The target is a methylated-DNA-protein-cysteine methyltransferase-like protein from Steroidobacteraceae, or possibly one domain of it: MARGKQGRRQAKTSSKKAKAKSSSTSAAKQSAAVTSANDIPGRILAAVRRIPRGKVCSYGDVADVAGLPRRARLVGTVLRQTPASRDLPWFRVINAGGRISFPAGSDAYKRQRSKLEAEGVVFIGGRVDLKKYGWPSREAELDELLWKMD

The starting design is a 68-residue minibinder: SLKKIINFIMYKKKMRKLHLWFIREIKKFIKANGGKPSEKDFREFLKELTKLYNKQKRRLFIHYIINQ

Modelled complex:
């Protein structure tokens, strides 16, 4: 029984990632071993590995970092299927409300919260202040959007 | 003057970017929560997002006024 969408469980990551590139003109290339751009689970895991110690990232922001906008549910699925034996900071992924997705009081919730607290993340009322602990910084991204001419 | 017109157009363009960003963040939040976020989580998200929106709206307006 899977509890929540954090990748607390370990699964064979990237074992099945043979998705063709979205280019419609490269049929011969699509039959070969795919590039990292076609390794969707691998891209998600790489994005999760980039979350710094002491920071958290929402499922949606992990998807954005992985170059997969609007695929937050896929992030949860991939994390759920990834074996916990990998050195993967799955516990740094939380929902966009700043809360752990596991039910409060469950063993999975307690384990994830303990790991985050060990990294200095503070919970107030079961919520993490995403302004302080969020990665990538939403405020910095917005500043760049509005005040940079690119 | 032409400079004032250009300044106003740039201000409106940046305000449109801010509005579109706000809508996109809400859509991302809802989608990330399976289309059905809890009322409590959505309210808390919206409160924090609105703080950022209002901060930037104020900055854009002040910048526009100062450069008139």
């Amino acid at each position: 029984m899977a509890r929540g969408k954090q990748g607390r469980r370990q699964a064979k990551t990237s074992s099945k990632k043979a998705k063709a590139k979205s280019s419609s003109t490269s049929a011969a290339k699509q039959s070969a071993a795919v590039t990292s751009a076609n390794d969707i689970p691998g891209r998600i895991l790489a994005a999760v590995r980039r979350i710094p110690r002491g920071k958290v990232c929402s499922y949606g922001d992990v998807a954005d970092v992985a170059g997969l906008p609007r695929r937050a549910r896929l992030v949860g699925t991939v994390l759920r299927q990834t074996p916990a034996s990998r050195d993967l900071p799955w516990f740094r992924v939380i929902n966009a409300g700043g809360r752990i997705s596991f039910p409060a009081g469950s063993d999975a919730y307690k384990r994830q919260r303990s790991k985050l607290e060990a990294e200095g993340v503070v919970f107030i009322g079961g919520r993490v202040d995403l302004k302080k602990y969020g990665w990538p910084s939403r405020e910095a991204e917005l500043d760049e959007l509005l005040w940079k001419m690119d | 003057s032409l400079k004032k017109i250009i300044n106003f157009i740039m201000y409106k363009k940046k305000m449109r970017k801010l509005h579109l960003w706000f809508i996109r963040e809400i859509k991302k939040f809802i989608k990330a929560n399976g289309g059905k976020p809890s009322e409590k989580d959505f309210r808390e998200f919206l409160k924090e997002l609105t703080k950022l929106y209002n901060k930037q709206k104020r900055r854009l307006f002040i910048h526009y006024i100062i450069n008139q």

The site centers on a target helix where charged R138, E139 and D143 lie beside hydrophobic L142, L145, L146 and W147. Two binder helices rest against it and also reach the target's D64 and its loops around A96 and R127. All structures and binding outcomes here are predictions from modeled interfaces, not measurements. Each round makes replacements in the parent sequence, the best design so far.

Round 1. On binder helix 2, R59 forms a salt bridge with target D143, and both R59 and L60 lie against target W147. Is any binding benefit predicted from R59E + L60F?

Result: None. It is a large predicted liability, and no reliable bound arrangement emerges. Glutamate probably repels target D143, though the bulkier phenylalanine may share the blame.

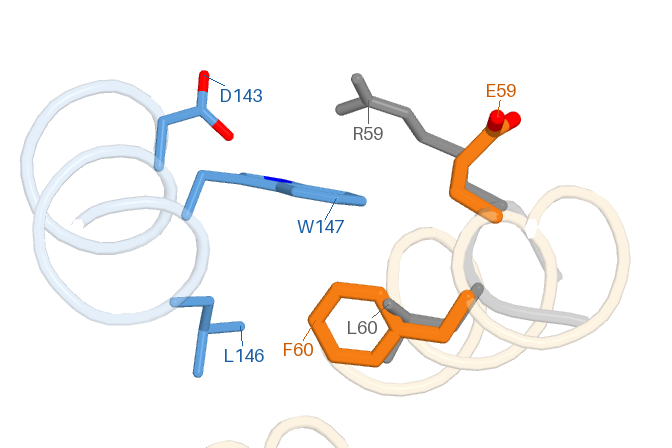
R59E + L60F near target D143, L146 and W147, with old side chains gray, new ones orange and target residues blue. Throughout, dashed lines are the polar contacts of just the one model drawn; the text follows the consensus of the predictions, so the two can differ.

Round 2. Also on helix 2, K55 pairs with target E139, while Q56 touches target L142 and L146 and hydrogen-bonds to D143 and W147. Could K55N + Q56D cost the binder some of its grip?

Result: Yes, the predicted grip loosens greatly, and the binder's placement becomes uncertain. Removing a positive charge and adding a negative one likely suits this acidic stretch of the target poorly.

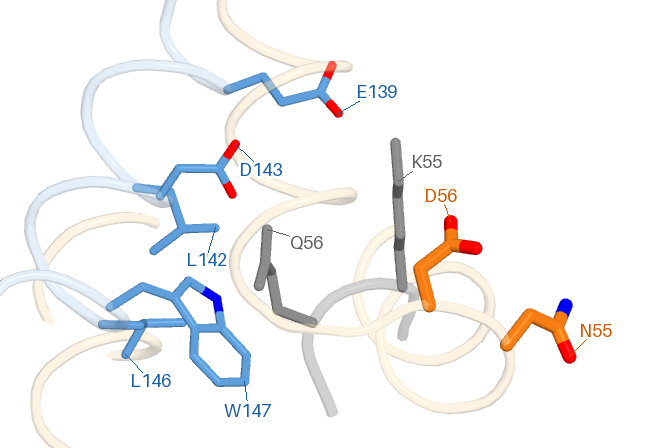
K55N + Q56D laid onto the parent's pose, with target E139, D143 and W147.

Round 3. F29 on binder helix 1 rests on target A96, and D41 on helix 2 pairs with target R99. What is the predicted effect of F29I + D41P on binding?

Result: Negative, and strongly so. There is no dependable complex to inspect. Proline cannot keep the salt bridge and may distort the helix, while isoleucine lacks the old ring's reach.

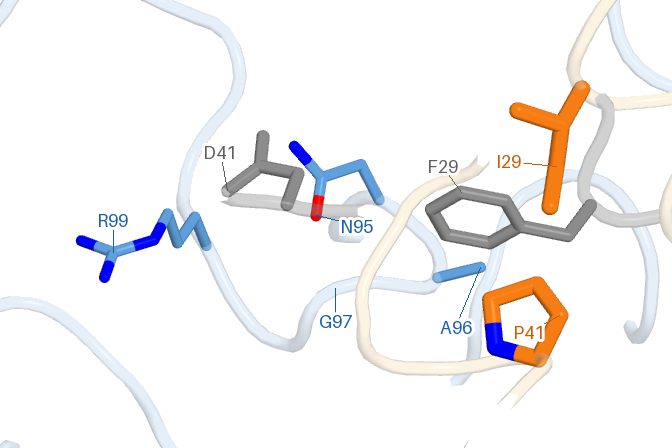
F29I + D41P laid onto the parent's pose, with target A96 and R99.

Round 4. K31 on helix 1 only brushes target R70, and F45 on helix 2 grazes target A96 and R138. Which direction does predicted binding move with K31R + F45E?

Result: Upward, and both replacements enter the parent sequence. E45 forms a salt bridge with target R138, against which binder E25 and L49 now also pack. R31 has no stable partner. Giving the target's arginine an acid in place of a little-used ring is the likelier cause, although neither replacement is tested alone.

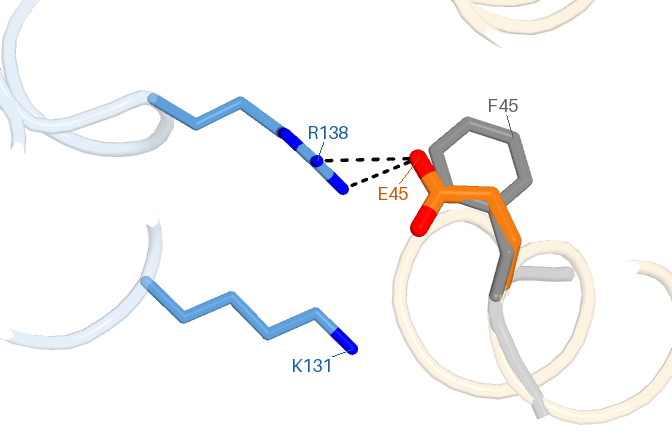
F45E with target K131 and R138, the old binder laid onto the new pose.

Round 5. K14 on helix 1 touches target L146 and hydrogen-bonds to its backbone. Binder Q56 still meets target L142, D143, L146 and W147. Consider K14E + Q56E. Does it raise, lower, or preserve predicted binding?

Result: It lowers it sharply, leaving no trustworthy pose. Charged glutamate side chains cannot donate hydrogen bonds as lysine and glutamine do, and E56 would probably be repelled by target D143.

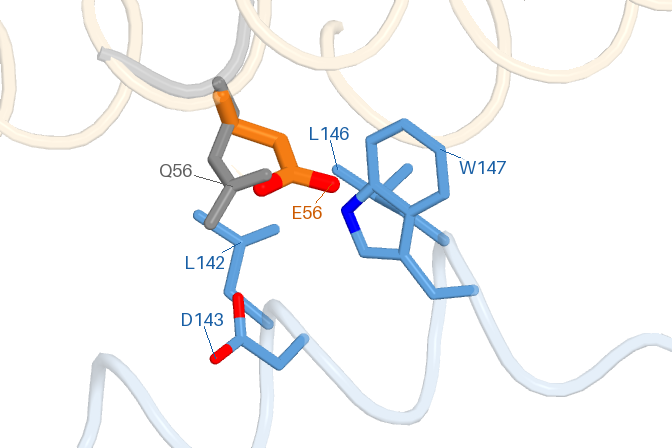
Q56E laid onto the parent's pose, with target L142, D143, L146 and W147.

Round 6. Neither R24 nor A32, both on helix 1, has a lasting contact with the target. Is there any binding benefit from R24K + A32Y?

Result: Yes, a predicted benefit, and both are carried forward. K24 forms salt bridges with target D64 and E141. Y32 settles against target G97, R127 and L130, hydrogen-bonding to R127 and the backbone of V128. Binder E48 also pairs with target K131. Either replacement could drive the gain, since each puts an idle position to work.

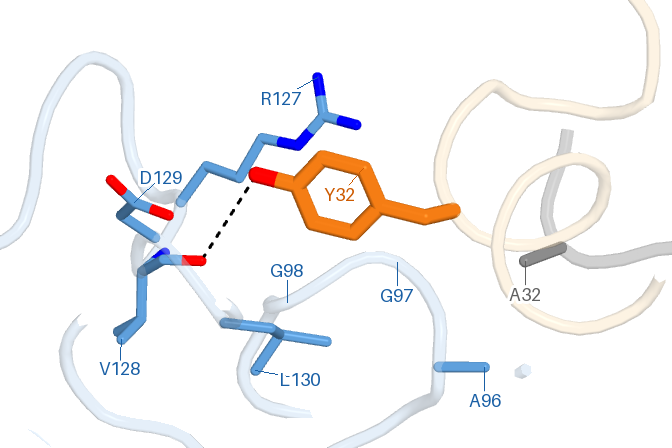
A32Y with target G97, R127, V128 and L130.

Round 7. On helix 2, E45 now bridges target K131 and R138, and L60 lies against target L146 and W147. Could E45S + L60F weaken the binder's grip?

Result: Yes, the modeled grip loosens a great deal, and the pose shifts. S45 merely grazes target A96, while F60 keeps leucine's partners. Binder Y32 loses contact with target G97, and binder R31 comes close to the like-charged target R70. The lost salt bridges at position 45 are the likeliest cause, though F60 may contribute.

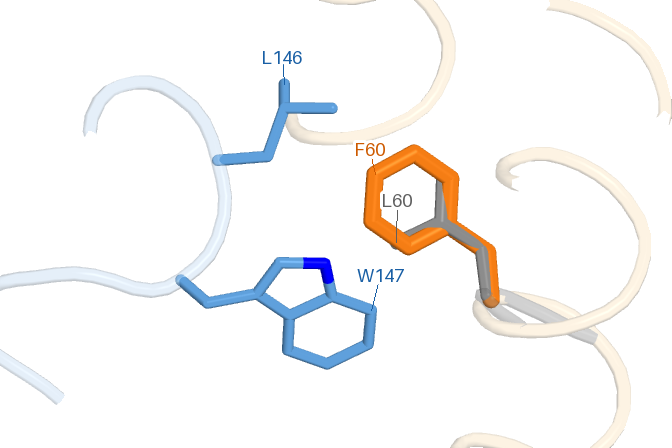
L60F with target L146 and W147, the old binder laid onto the new pose.

Round 8. N33 on helix 1 makes only glancing contact with target R127. Which way does predicted binding move with N33K?

Result: Upward, by a large margin, so K33 joins the parent sequence. It still only skims target R127. Binder W21 gains packing on target E141, while binder Y32 and Q56 give up hydrogen bonds to target R127 and D143 respectively, though Y32 keeps its backbone bond. These contacts do not explain so large a gain.

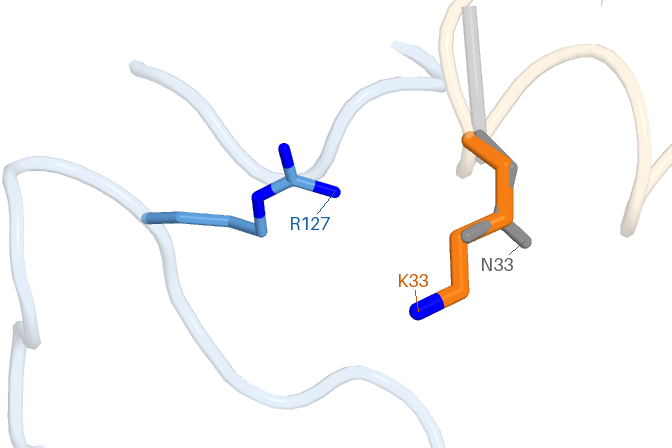
N33K with target R127.

Round 9. Binder Y32 lies on target G97, G98, R127 and L130, with hydrogen bonds to R127 and V128. Does Y32K raise, lower, or preserve predicted binding?

Result: It lowers it greatly. K32 finds no steady partner, and binder K14, K17 and W21 each lose some packing. A flexible, charged chain apparently cannot stand in for a flat ring against these loops, where glycines leave the backbone exposed.

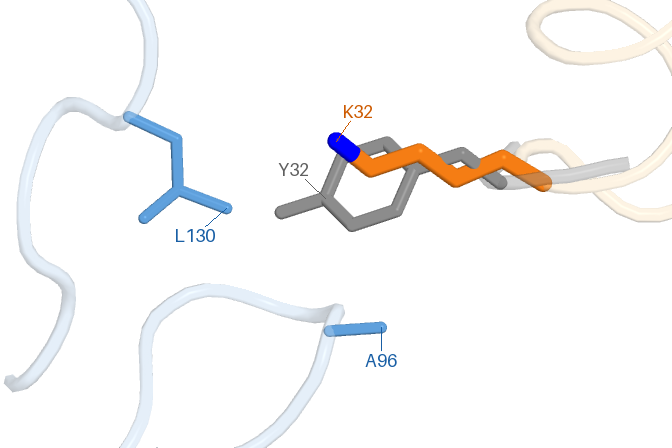
Y32K with target A96 and L130, the old binder laid onto the new pose.

Round 10. R31 on helix 1 now rests on target A96, and L49 on helix 2 rests on target R138. Is any binding benefit expected from R31H + L49E?

Result: None. The pair is a major predicted liability. H31 loses touch with the target. E49 gains a salt bridge with target K131 but gives up the packing on R138, and binder K28 loses its bridge to target D61. The new charge pair seems too little compensation.

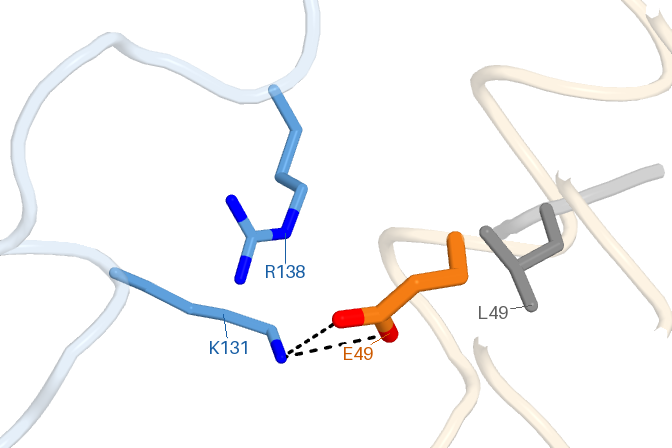
L49E with target K131 and R138.

Round 11. Binder Y32 spans the target loops around G97 and R127, while binder L49 leans on target R138. Could Y32F + L49K cost some grip?

Result: Yes, the predicted grip is far looser. F32 lies against target A96 and G97 without tyrosine's hydrogen bonds, and K49 holds nothing. Both the missing hydroxyl and a positive charge near target K131 and R138 are plausible causes.

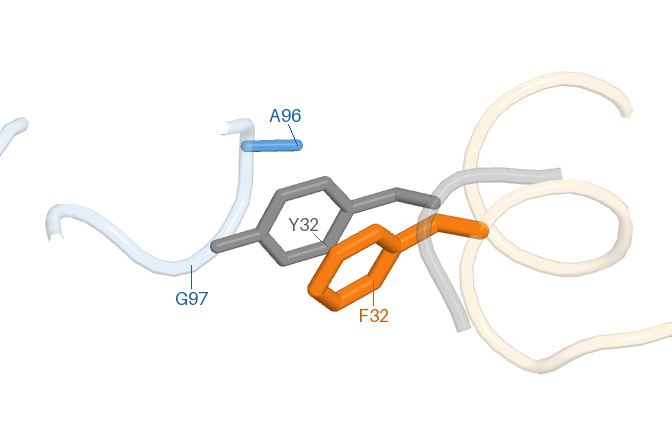
Y32F with target A96 and G97, the old binder laid onto the new pose.

Round 12. Binder L49 offers target R138 a medium-sized hydrophobic side chain. What is the predicted effect of L49F on binding?

Result: Negative, heavily so, and the binder cannot be placed with confidence. Hydrophobicity alone appears insufficient here, perhaps because a rigid ring does not fit the space that leucine fills.

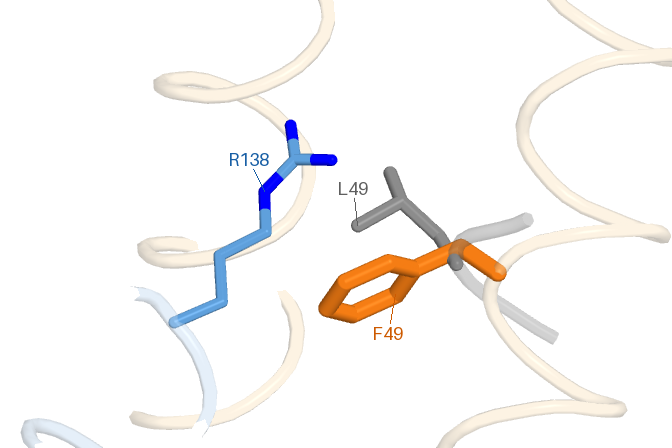
L49F laid onto the parent's pose, with target R138.

Round 13. K28 on helix 1 forms a salt bridge with target D61. Which direction does computed binding take with K28Y?

Result: Steeply downward. Y28 only brushes target A96, and binder K24, one turn away, loses its bridges to target D64 and E141. The lysine probably helps hold this part of the helix against the acidic patch, which a neutral ring fails to do.

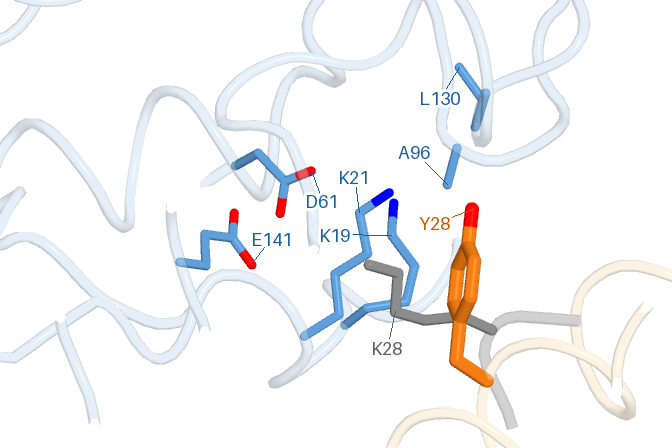
K28Y with target residues including D61, A96 and E141.

Round 14. Binder Y32 combines ring packing with hydrogen bonds to target R127 and V128. Consider Y32F alone, which removes just the hydroxyl. Does it raise, lower, or preserve predicted binding?

Result: It lowers it substantially. F32 still touches target G97 and R127, but the hydrogen bonds and the packing on G98 and L130 disappear. Binder K24 also loses target D64. The hydroxyl likely seats the ring by bonding to the backbone of target V128.

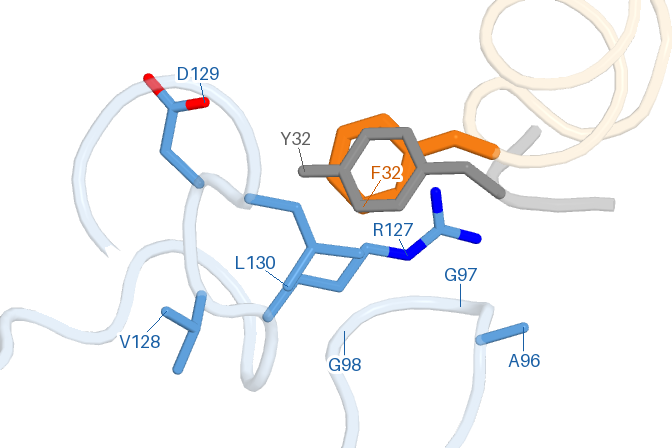
Y32F with target G97, G98, R127, V128 and L130.

Round 15. Binder R31 contacts target A96, and binder R59 pairs with target D143 while lying along W147. Is any binding benefit predicted from R31K + R59G?

Result: None. It is a severe predicted liability, with no reliable pose. R31K keeps its charge, so suspicion falls mainly on glycine, which removes the side chain and tends to destabilize helices. As in round 1, though, position 59 does not change alone.

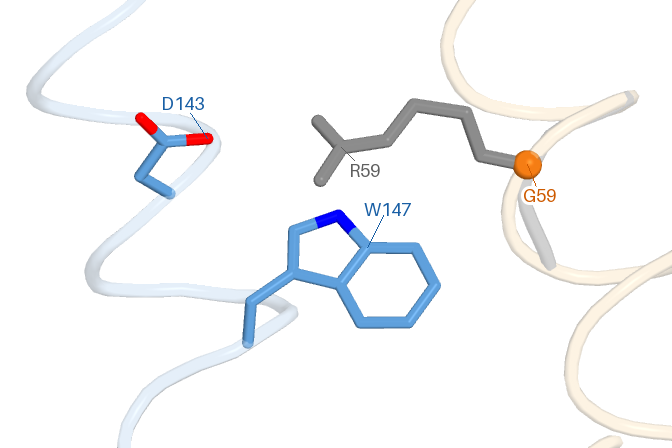
R59G laid onto the parent's pose, with target D143 and W147.

Round 16. L60 on helix 2 sits against target W147. Could L60T cost the binder some of its grip?

Result: No, the predicted grip stays about as before, and the parent sequence keeps leucine. The smaller T60 scarcely reaches target W147, but binder K14 now packs there and may compensate. Binder W21 loses its contact with target E141, which suggests that this contact is dispensable too.

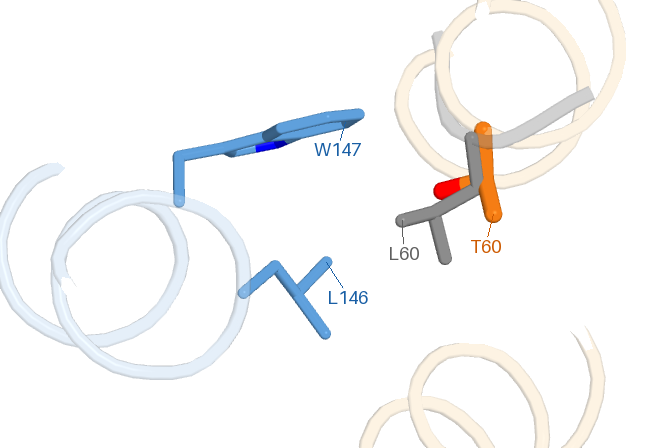
L60T with target L146 and W147.

Round 17. On helix 1, R31 touches target A96, next to where Y32 covers target G97, G98, R127 and L130. What is the predicted effect of R31E + Y32I on binding?

Result: Negative, by a wide margin. E31 makes no lasting contact, and I32 retains only packing on target R127. Losing tyrosine is probably enough to explain this, given rounds 9 and 14, so the cost of the charge reversal remains unclear.

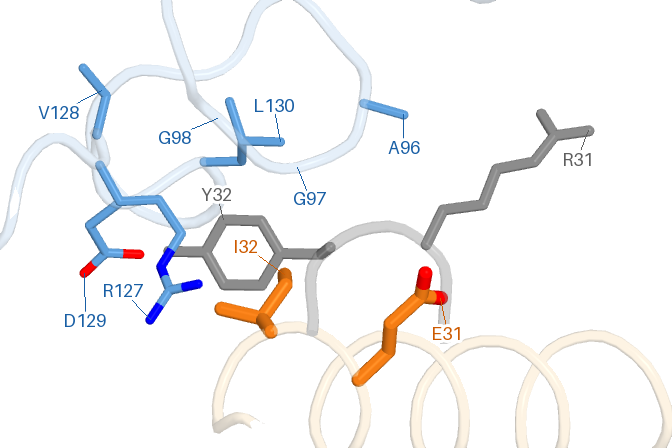
R31E + Y32I with target A96, G97, R127 and L130.

Round 18. D41 on helix 2 no longer has a steady target partner, while binder Y32 remains against the target loops. Which way does predicted binding move with Y32K + D41E?

Result: Far downward. Neither new side chain engages the target, and binder K24 loses its bridges to target D64 and E141. This echoes round 9, and the longer acid at position 41 offers no evident rescue.

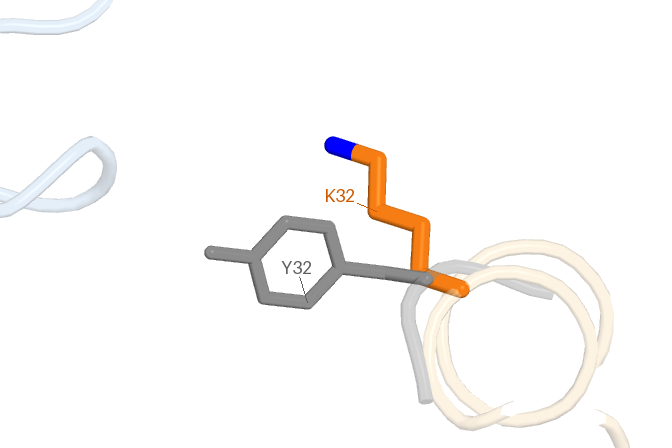
Y32K, with the old binder laid onto the new pose and no target residue near enough to draw.

The best design overall carries R24K + K31R + A32Y + N33K + F45E. It has a confidently modeled interface and is predicted to bind far better than the start: SLKKIINFIMYKKKMRKLHLWFIKEIKKFIRYKGGKPSEKDFREELKELTKLYNKQKRRLFIHYIINQ

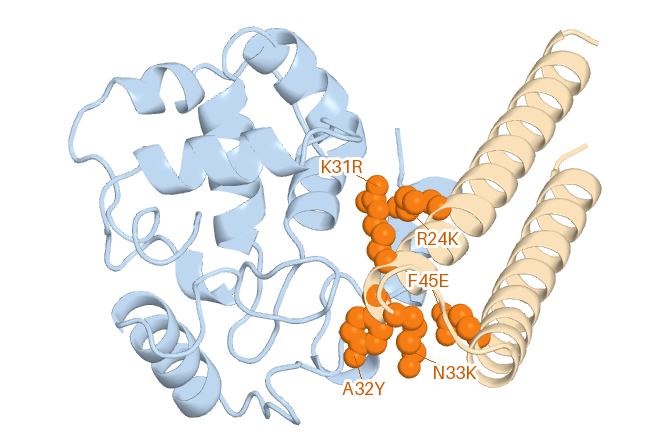
The final complex, with the target pale blue, the binder pale orange and side chains that differ from the start as orange spheres.

On binder helix 1, the predictions favor tyrosine at 32, with both ring and hydroxyl, against the target loops around G97 and V128. They favor lysines at 24 and 28 facing target D61, D64 and E141, with the more direct evidence for 28. Lysine at 33 is strongly favored for reasons the contacts leave open. Binder K14, K17, L18 and W21 cover the target's L142, L145 and L146, though none is tested alone.

On helix 2, the predictions favor glutamates at 45 and 48 facing target K131 and R138, with leucine at 49 packed against that arginine. Farther along, the preferred charge reverses: binder K55 and R59 meet target E139 and D143, while neutral Q56 hydrogen-bonds to target W147. Apart from L49, these preferences rest on paired replacements or contacts alone. Position 60 tolerates the smaller threonine.

The predictions argue against replacing binder Y32, even with phenylalanine, and against tyrosine at 28 or phenylalanine at 49. With less certainty about the individual cause, they also disfavor acids at 14, 56 or 59, either charge at 49, loss of the acid at 45, and proline or glycine within helix 2.